Designing an antibody Fv against a Vibrio ANR family regulator

The target is an ANR family transcriptional regulator from Vibrio: MARKYSAYQKYIELAEQAALLERLNEYSEASIYWAEAVVCLLDTRSANLDWAVCRAEFCQHWATRLNVKKEQTHGA

The starting Fv, numbered sequentially along each chain, is: VH: QVQLVQSGAEVKKPGASVKVSCKAFGYEFTEYSLHWVRQAPGQGLEWVGWINPRSGETNYAQKFQGRVTMTRDTSISTAYMELSRLRSDDTAVYYCARRPLPTKSKFNLEYWGQGTMVTVSS VL: DIQMTQSPSSVSASVGDRVTIACRASQSVSFLLNWYQQRPGKAPQLLIYAASRLHSGVPSRFSGSGSGTDFTLTINSLQPEDFATYYCQQAKQGPYTFGGGTKLEIK

A model of the two together, with the target as the first chain:
């Protein structure tokens, strides 16, 4: 039986990578993977879509805050 | 390659109905939503609705509720948009469009049909 | 419904110029914002998705930015083939509304 590469399978692949990066506190990269995962689920009513959007926003927020902290701690 | 081929131009009188077809090639028809967008002459783009080809589920813009019906026939990979009680301001090019694939593939090509002109005149 | 407002409605510019087009949503769409290019007589083509990510094959002189309600499309070093109309579209929730378009005319 030939396997099909579906939008849902692509979503799972991207979401797993995003979650790994998030656990490593690599929020800038994690947000990129979550955003790509969201794209795979656009125009669906999947609960995963709402979740992926929330994760992308969370990671974007933390990436921004960590950059501000780095700039404040490296000023000296 | 991904291609969406639409039915030919239509000329209709006010009060009539029109049914535009969109045949999909080069991808798994039931794995992606299909959107319908129209453009009146000299005007911008207006979203009409979408259909999930696997389930048949639809979502329509409020402006078209009660006048538009989107269907599909999965055996021939074809989607349809029917608009009833036509008015002169329904004159437009009607496009079908598929959601773009994620960008990891170099073969993410344009996913719009060529458009179907529907003219509504007395 | 989420209303999408584009400005300006038209802009005239020369080859080599930098052009910025704005798009505003009536409520937050997060990063779920697409940009399309439509050349005269042609179907629209996806240019940018997720606010800032270039669709495959789109030249790097195009860029998008923004999140929430305010978004911009920037074209650096305009080329003759960039003469077109540009539309934003929110992709957060149906109906997936478009902005009114910005016509870019090359002087």
């Amino acid at each position: 039986m030939a396997r099909k590469y579906s939008a849902y399978q692509k979503y799972i692949e991207l979401a797993e990578q995003a979650a790994l990066l998030e656990r490593l506190n690599e929020y800038s990269e994690a947000s990129i993977y979550w955003a790509e995962a969201v794209v795979c689920l656009l125009d669906t009513r999947s609960a995963n879509l709402d979740w992926a959007v929330c994760r992308a926003e969370f990671c974007q927020h933390w990436a921004t805050r960590l950059n501000v902290k780095k700039e404040q701690t490296h000023g000296a | 390659q991904v291609q969406l081929v639409q039915s030919g131009a239509e000329v209709k009188k006010p009060g009539a109905s029109v049914k535009v077809s969109c045949k999909a090639f080069g991808y798994e028809f039931t794995e992606y939503s299909l959107h319908w967008v129209r453009q009146a002459p000299g005007q911008g783009l207006e979203w009409v609705g979408w259909i999930n080809p696997r389930s048949g589920e639809t979502n329509y813009a409020q402006k078209f509720q009660g006048r538009v019906t989107m269907t599909r026939d999965t055996s021939i990979s074809t989607a349809y948009m029917e608009l009833s009680r036509l008015r002169s301001d329904d004159t437009a090019v009607y496009y079908c469009a598929r959601r773009p694939l994620p960008t990891k593939s170099k073969f993410n090509l344009e996913y719009w049909g060529q458009g179907t002109m529907v003219t509504v005149s007395s | 419904d989420i209303q999408m407002t584009q400005s300006p409605s038209s802009v005239s510019a020369s080859v080599g110029d930098r052009v910025t087009i704005a798009c505003r949503a009536s409520q937050s769409v997060s990063f779920l914002l697409n940009w399309y290019q439509q050349r005269p007589g042609k179907a629209p083509q996806l240019l940018i998705y997720a606010a800032s990510r270039l669709h495959s094959g789109v030249p790097s002189r195009f860029s998008g930015s923004g999140s929430g309600t305010d978004f911009t499309l920037t074209i650096n070093s305009l080329q003759p083939e960039d003469f077109a109309t540009y539309y934003c579209q929110q992709a957060k929730q149906g109906p997936y509304t478009f902005g009114g378009g910005t016509k870019l005319e090359i002087k």

Every structure here is computed, and every binding outcome is judged from a predicted interface rather than measured.

Problem: In CDR-L1, VL Ser30 hydrogen-bonds to target Glu57, and VL Leu32 rests against target Val38 and Leu42. What do VL Ser30Asp and Leu32Thr do together?

Solution: Predicted binding is weaker, so the starting design remains the current lead. No reliable pose emerges, but aspartate may repel target Glu57, and threonine offers less hydrophobic surface than leucine.

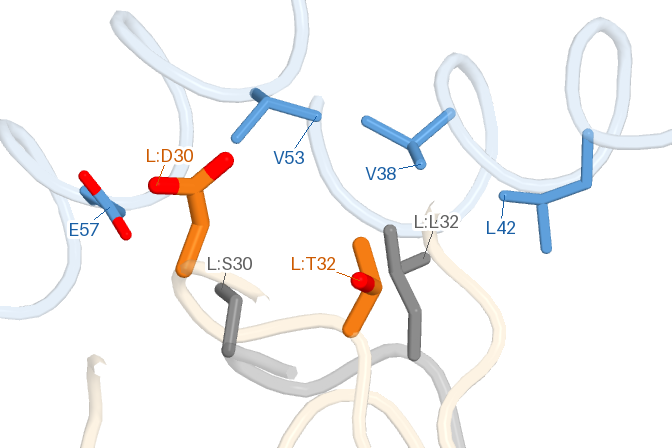
VL Ser30Asp and Leu32Thr, with old side chains gray, new ones orange, and target Val38, Leu42 and Glu57 blue. In every panel, a dashed line is a polar contact in that particular model; the discussion ignores those that don't recur across predictions.

Problem: VH Glu28 in CDR-H1 forms a salt bridge with target Lys4. VH Arg99 in CDR-H3 hydrogen-bonds to the target backbone at Val39, Cys40 and Leu42 and lies against Leu42 and Asp43. How do VH Glu28Thr and Arg99Glu fare?

Solution: The pair weakens predicted binding and is dropped. The pose is uncertain, though a glutamate side chain cannot donate arginine's hydrogen bonds. Either swap could be responsible.

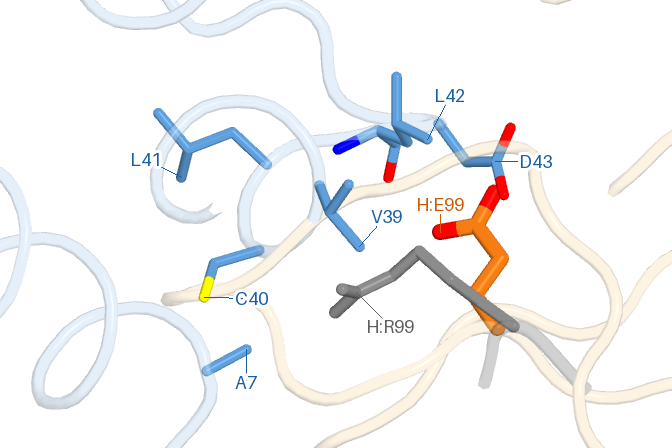
VH Arg99Glu laid onto the earlier pose, with target Val39, Cys40, Leu42 and Asp43.

Problem: VH Ser33 in CDR-H1 sits against target Asp43. What follows from VH Ser33Asp alone?

Solution: Predicted binding is weaker, with no dependable pose. A carboxylate beside target Asp43 is probably costly unless nearby positive charges compensate.

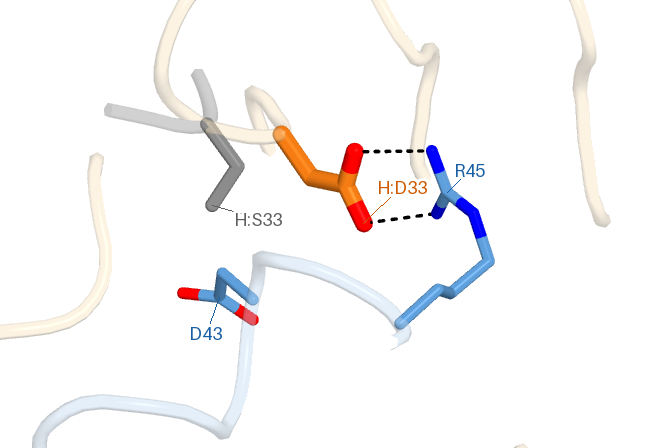
VH Ser33Asp with target Asp43 and Arg45.

Problem: VH Pro100 in CDR-H3 grazes target Val39, while VL Phe31 in CDR-L1 covers target Ala35, Val38 and Ala56. What happens with VH Pro100Asn and VL Phe31Tyr?

Solution: This variant has weaker predicted binding and cannot be placed with confidence. Losing proline may loosen the loop, or the added hydroxyl may suit the nonpolar patch poorly.

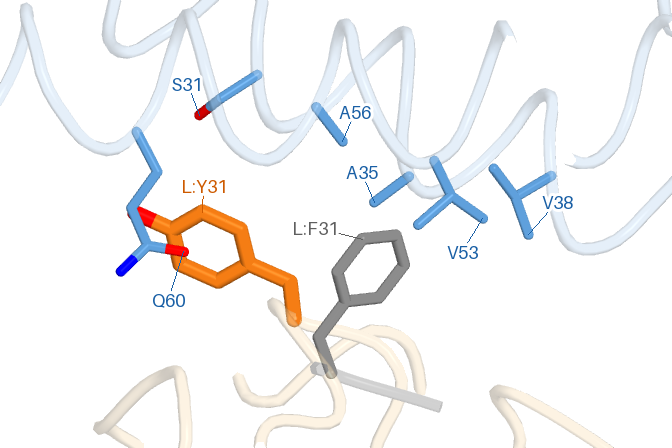
VL Phe31Tyr with target Ala35, Val38 and Ala56.

Problem: VH Ser33 and Arg99 both touch target Asp43, and the arginine also bonds to the neighboring target backbone. What if VH Ser33Asp and Arg99Glu are combined?

Solution: Binding is predicted to be weaker, and the current lead stands. No clear pose results, plausibly because two more acids converge on an acidic target residue.

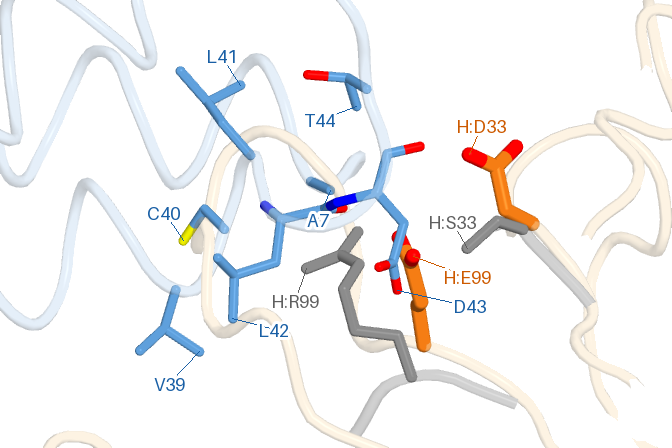
VH Ser33Asp and Arg99Glu laid onto the earlier pose, with target Val39, Cys40, Leu42 and Asp43.

Problem: VH Ser33Asn replaces the same serine beside target Asp43 with a neutral amide. Which way does the prediction move?

Solution: Predicted binding is stronger, and this variant becomes the current lead. VH Asn33 keeps the contact with target Asp43 and adds a hydrogen bond to its backbone, while VH Leu101 gains packing against target Ala7, Lys10 and Cys40. The amide probably helps by reaching farther than serine without adding charge.

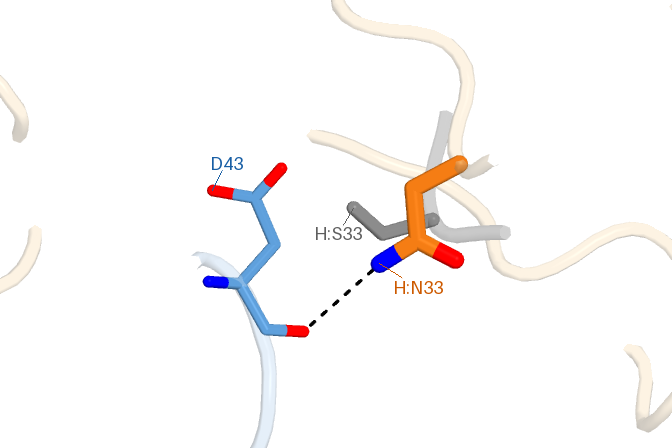
VH Ser33Asn with target Asp43.

Problem: VH Asn59 in CDR-H2 has no lasting target contact, and VH Pro102 in CDR-H3 now lies against target Glu36 and Val39. What do VH Asn59Arg and Pro102Tyr bring?

Solution: They bring weaker predicted binding and are discarded. Without a trustworthy pose the cause is unclear, but tyrosine may crowd the target helix or reshape the loop.

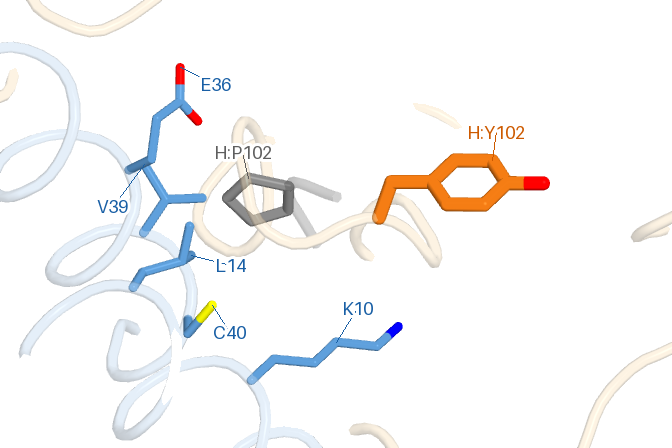
VH Pro102Tyr laid onto the earlier pose, with target Lys10, Glu36, Val39 and Cys40.

Problem: VH Asn52 in CDR-H2 lacks a steady partner, and VL Ser30 hydrogen-bonds to target Glu57. How does a variant with VH Asn52Asp and VL Ser30Arg compare?

Solution: Its predicted binding is stronger, so both swaps enter the current lead. VL Arg30 forms salt bridges with target Asp50 and Glu57 and lies along Val53. VH Asp52 only brushes target Arg3, and VH Glu31 loses its packing against target Ser6. Pairing arginine with an acidic patch is the likelier explanation, though neither swap is tested alone.

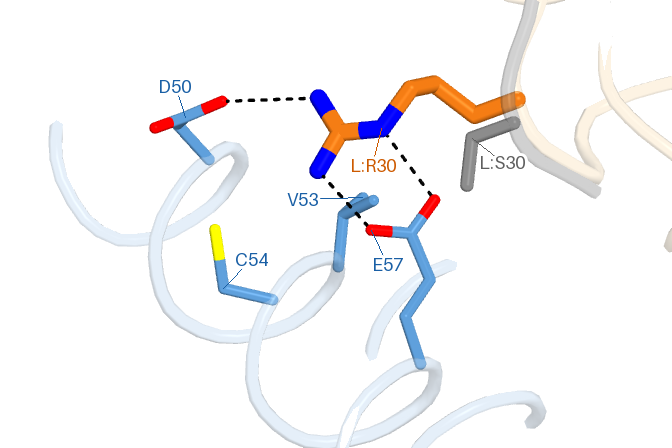
VL Ser30Arg with target Asp50, Val53 and Glu57.

Problem: In the current lead, VH Glu28 no longer holds a steady target contact. What does VH Glu28Thr do by itself?

Solution: Predicted binding is about the same, and the swap is not kept. Threonine finds no partner either, suggesting that this position contributes little here.

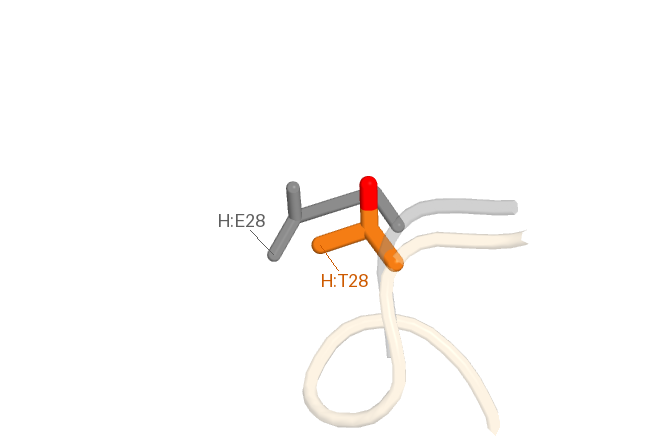
VH Glu28Thr, with no target residue near enough to draw.

Problem: VH Glu57 in CDR-H2 packs and forms a salt bridge with target Arg45, while VL Tyr96 in CDR-L3 lightly touches target Asp43. What about VH Glu57Pro with VL Tyr96Phe?

Solution: Predicted binding is far weaker, and the pose is unresolved. Proline removes the charge that pairs with target Arg45 and constrains the backbone, while phenylalanine removes a hydroxyl. Any of these changes could contribute.

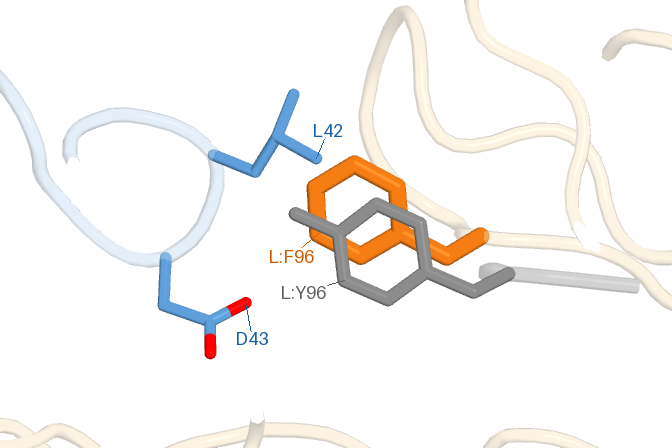
VL Tyr96Phe with target Leu42 and Asp43.

Problem: VL Arg53 in CDR-L2 leans on target Ile32 and forms a salt bridge with target Glu36. What is the effect of VL Arg53Asn?

Solution: The swap leaves predicted binding weaker. Asparagine only skims target Ile32 and Ala35, and VH Leu101 loses its contact with target Cys40. A short polar side chain seems to give up the salt bridge without offering nonpolar surface in return.

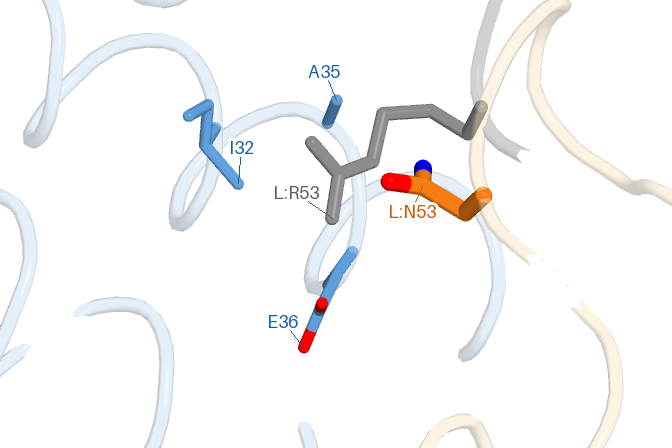
VL Arg53Asn with target Ile32, Ala35 and Glu36.

Problem: VH Asn59 still makes no consistent target contact. What comes of trimming it with VH Asn59Ala?

Solution: Predicted binding is essentially unchanged, so the current lead stays. VH Glu31 regains contact with target Ser6, but the alanine engages nothing, suggesting that the amide is dispensable.

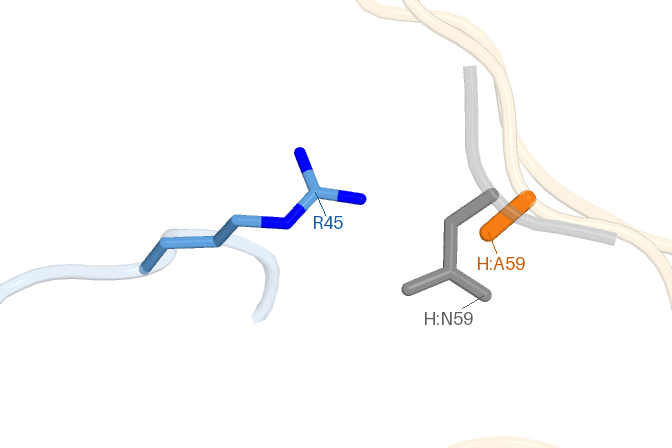
VH Asn59Ala with target Arg45.

Problem: VH Arg99 now makes only glancing contact with target Leu42 and Asp43. How does VH Arg99Glu fare alone?

Solution: It gives far weaker predicted binding and no reliable pose. The light contacts do not explain so large a loss. Charge may, since the swap turns a positive neighbor of target Asp43 negative.

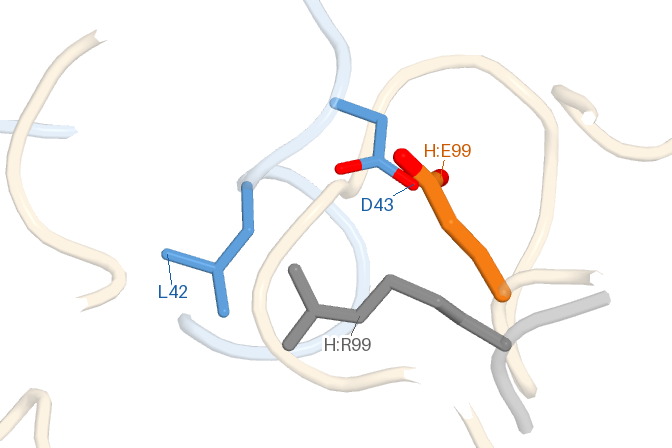
VH Arg99Glu laid onto the earlier pose, with target Leu42 and Asp43.

Problem: VL Leu32 presses against target Leu42, which VL Ala91 in CDR-L3 just reaches. What happens when VL Leu32Phe and Ala91Tyr enlarge both side chains?

Solution: Predicted binding becomes far weaker, and the variant has no convincing placement. Two aromatic rings may be more than the space around target Leu42 can hold.

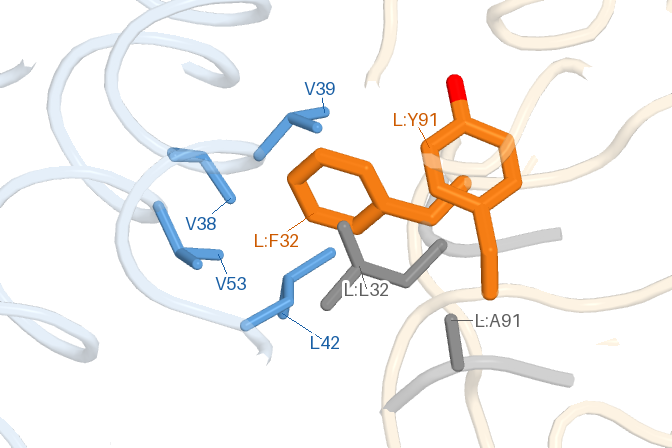
VL Leu32Phe and Ala91Tyr with target Val38, Val39 and Leu42.

Problem: VL Arg53Leu puts a hydrophobic side chain where arginine meets target Ile32 and pairs with target Glu36. What is the result?

Solution: Stronger predicted binding makes this the current lead. Leucine touches target Ile32, Ala35 and Glu36 only lightly, so contacts alone do not explain the gain. Taken with the asparagine variant, it suggests that nonpolar character matters more here than the salt bridge.

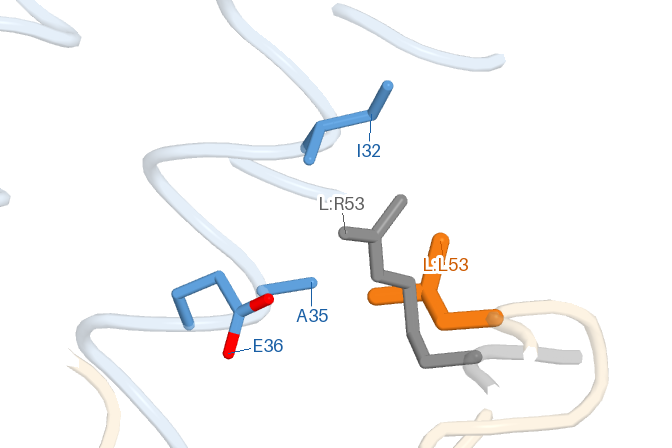
VL Arg53Leu with target Ile32, Ala35 and Glu36.

Problem: VH Asn33 now only brushes target Asp43, and VL Lys92 in CDR-L3 has no stable partner. What do VH Asn33Asp and VL Lys92Tyr do?

Solution: Predicted binding is stronger, and both swaps join the current lead. VL Tyr92 hydrogen-bonds to target Asp50. VH Asp33 forms salt bridges with target Lys4 and Arg45, and it packs against target Asp43 with a backbone hydrogen bond despite their like charges. Target Arg45 also gains packing from VH Trp50 and a salt bridge from VH Asp52, and VL Leu32 meets target Val38. Meanwhile, VH His35 and VL Tyr96 lose hydrogen bonds to target Asp43.

Aspartate at VH 33 weakens predicted binding in the starting design, so context appears to matter. The two basic partners may now offset the repulsion, or VL Tyr92 may supply the gain.

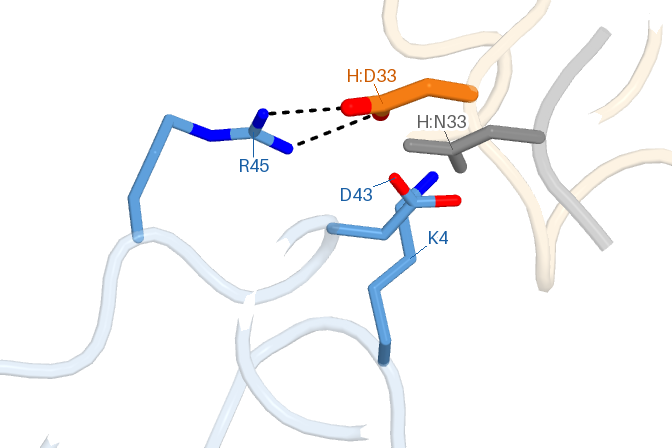
VH Asn33Asp with target Lys4, Asp43 and Arg45.

Problem: VH Glu31 in CDR-H1 now hydrogen-bonds to the backbone of target Tyr5 and Ser6 and to the Ser6 side chain. How does VH Glu31Trp compare?

Solution: Binding is predicted to be far weaker. Tryptophan lies against target Lys4 instead of making those bonds. VH Asp33 also loses its packing and backbone bond with target Asp43, and VH Glu57 loses its salt bridge to target Arg45. VH Glu31 probably helps position this whole polar network.

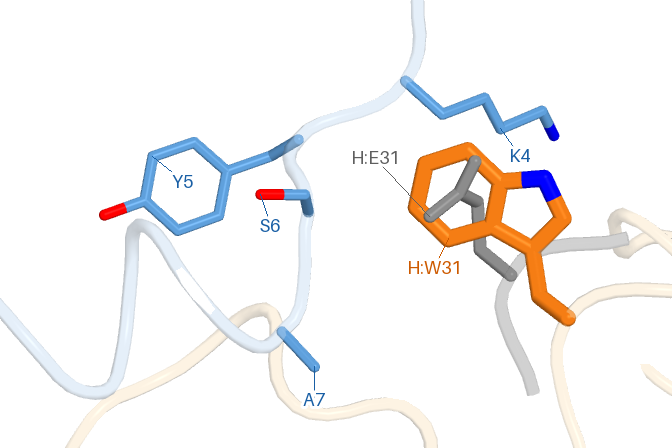
VH Glu31Trp with target Lys4, Tyr5 and Ser6.

Problem: VH Pro53 in CDR-H2 grazes target Lys4, while VL Phe31 nestles among target Ala35, Val38, Val53, Ala56 and Glu57. What follows from VH Pro53Gln and VL Phe31Met?

Solution: Predicted binding is far weaker, with no settled pose. Flexible methionine may fill the patch less well than a flat ring, and removing proline may alter CDR-H2. The two effects cannot be separated.

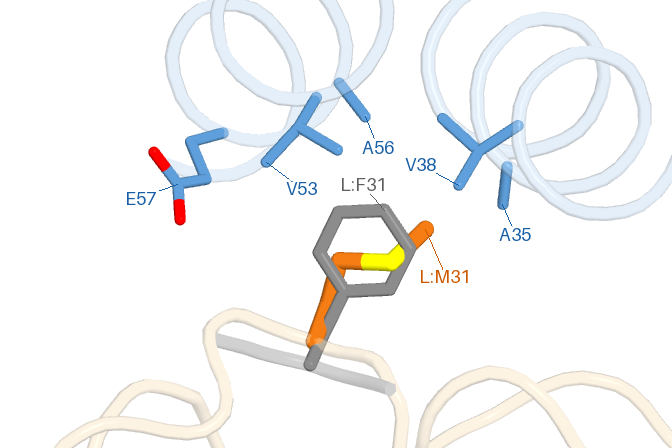
VL Phe31Met with target Ala35, Val38, Val53, Ala56 and Glu57.

The best design overall carries VH Ser33Asp (by way of asparagine) and Asn52Asp, with VL Ser30Arg, Arg53Leu and Lys92Tyr. Its predicted binding is far stronger than that of the starting design, and its interface is modelled with moderate confidence.

Its sequence is: VH: QVQLVQSGAEVKKPGASVKVSCKAFGYEFTEYDLHWVRQAPGQGLEWVGWIDPRSGETNYAQKFQGRVTMTRDTSISTAYMELSRLRSDDTAVYYCARRPLPTKSKFNLEYWGQGTMVTVSS VL: DIQMTQSPSSVSASVGDRVTIACRASQSVRFLLNWYQQRPGKAPQLLIYAASLLHSGVPSRFSGSGSGTDFTLTINSLQPEDFATYYCQQAYQGPYTFGGGTKLEIK

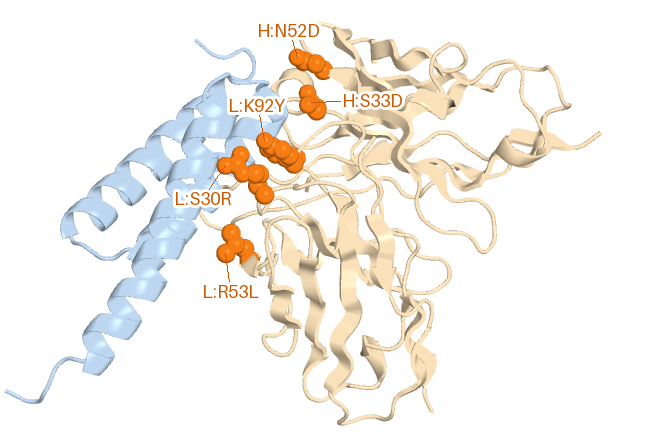
The whole final complex, with the target pale blue, the binder pale orange, and side chains that differ from the start as orange spheres.

On VH, the predictions favor acids facing the target's basic loop residues. VH Asp33 pairs with target Lys4 and Arg45, VH Asp52 with both of these and Arg3, and VH Glu57 with Arg45. They also favor a hydrogen-bonding glutamate at VH 31 for target Tyr5 and Ser6, and a positive side chain at VH 99, where the final design's arginine lies against target Leu42 and pairs with Asp43.

On VL, the predictions favor hydrophobic side chains against the target helices: VL Phe31 and Leu32 around target Val38, and VL Leu53 by target Ile32. Polar contacts complete this surface, with VL Arg30 meeting target Glu57, VL Tyr49 meeting target Glu36, and VL Tyr92 meeting target Asp50.

The predictions disfavor acids near target Asp43 without compensating positive charge, tryptophan at VH 31, and a short polar residue at VL 53. More tentatively, because the evidence comes from paired swaps, they argue against an acid at VL 30, added aromatic bulk near target Leu42, and replacing VL Phe31, VH Glu57 or the prolines in the VH loops.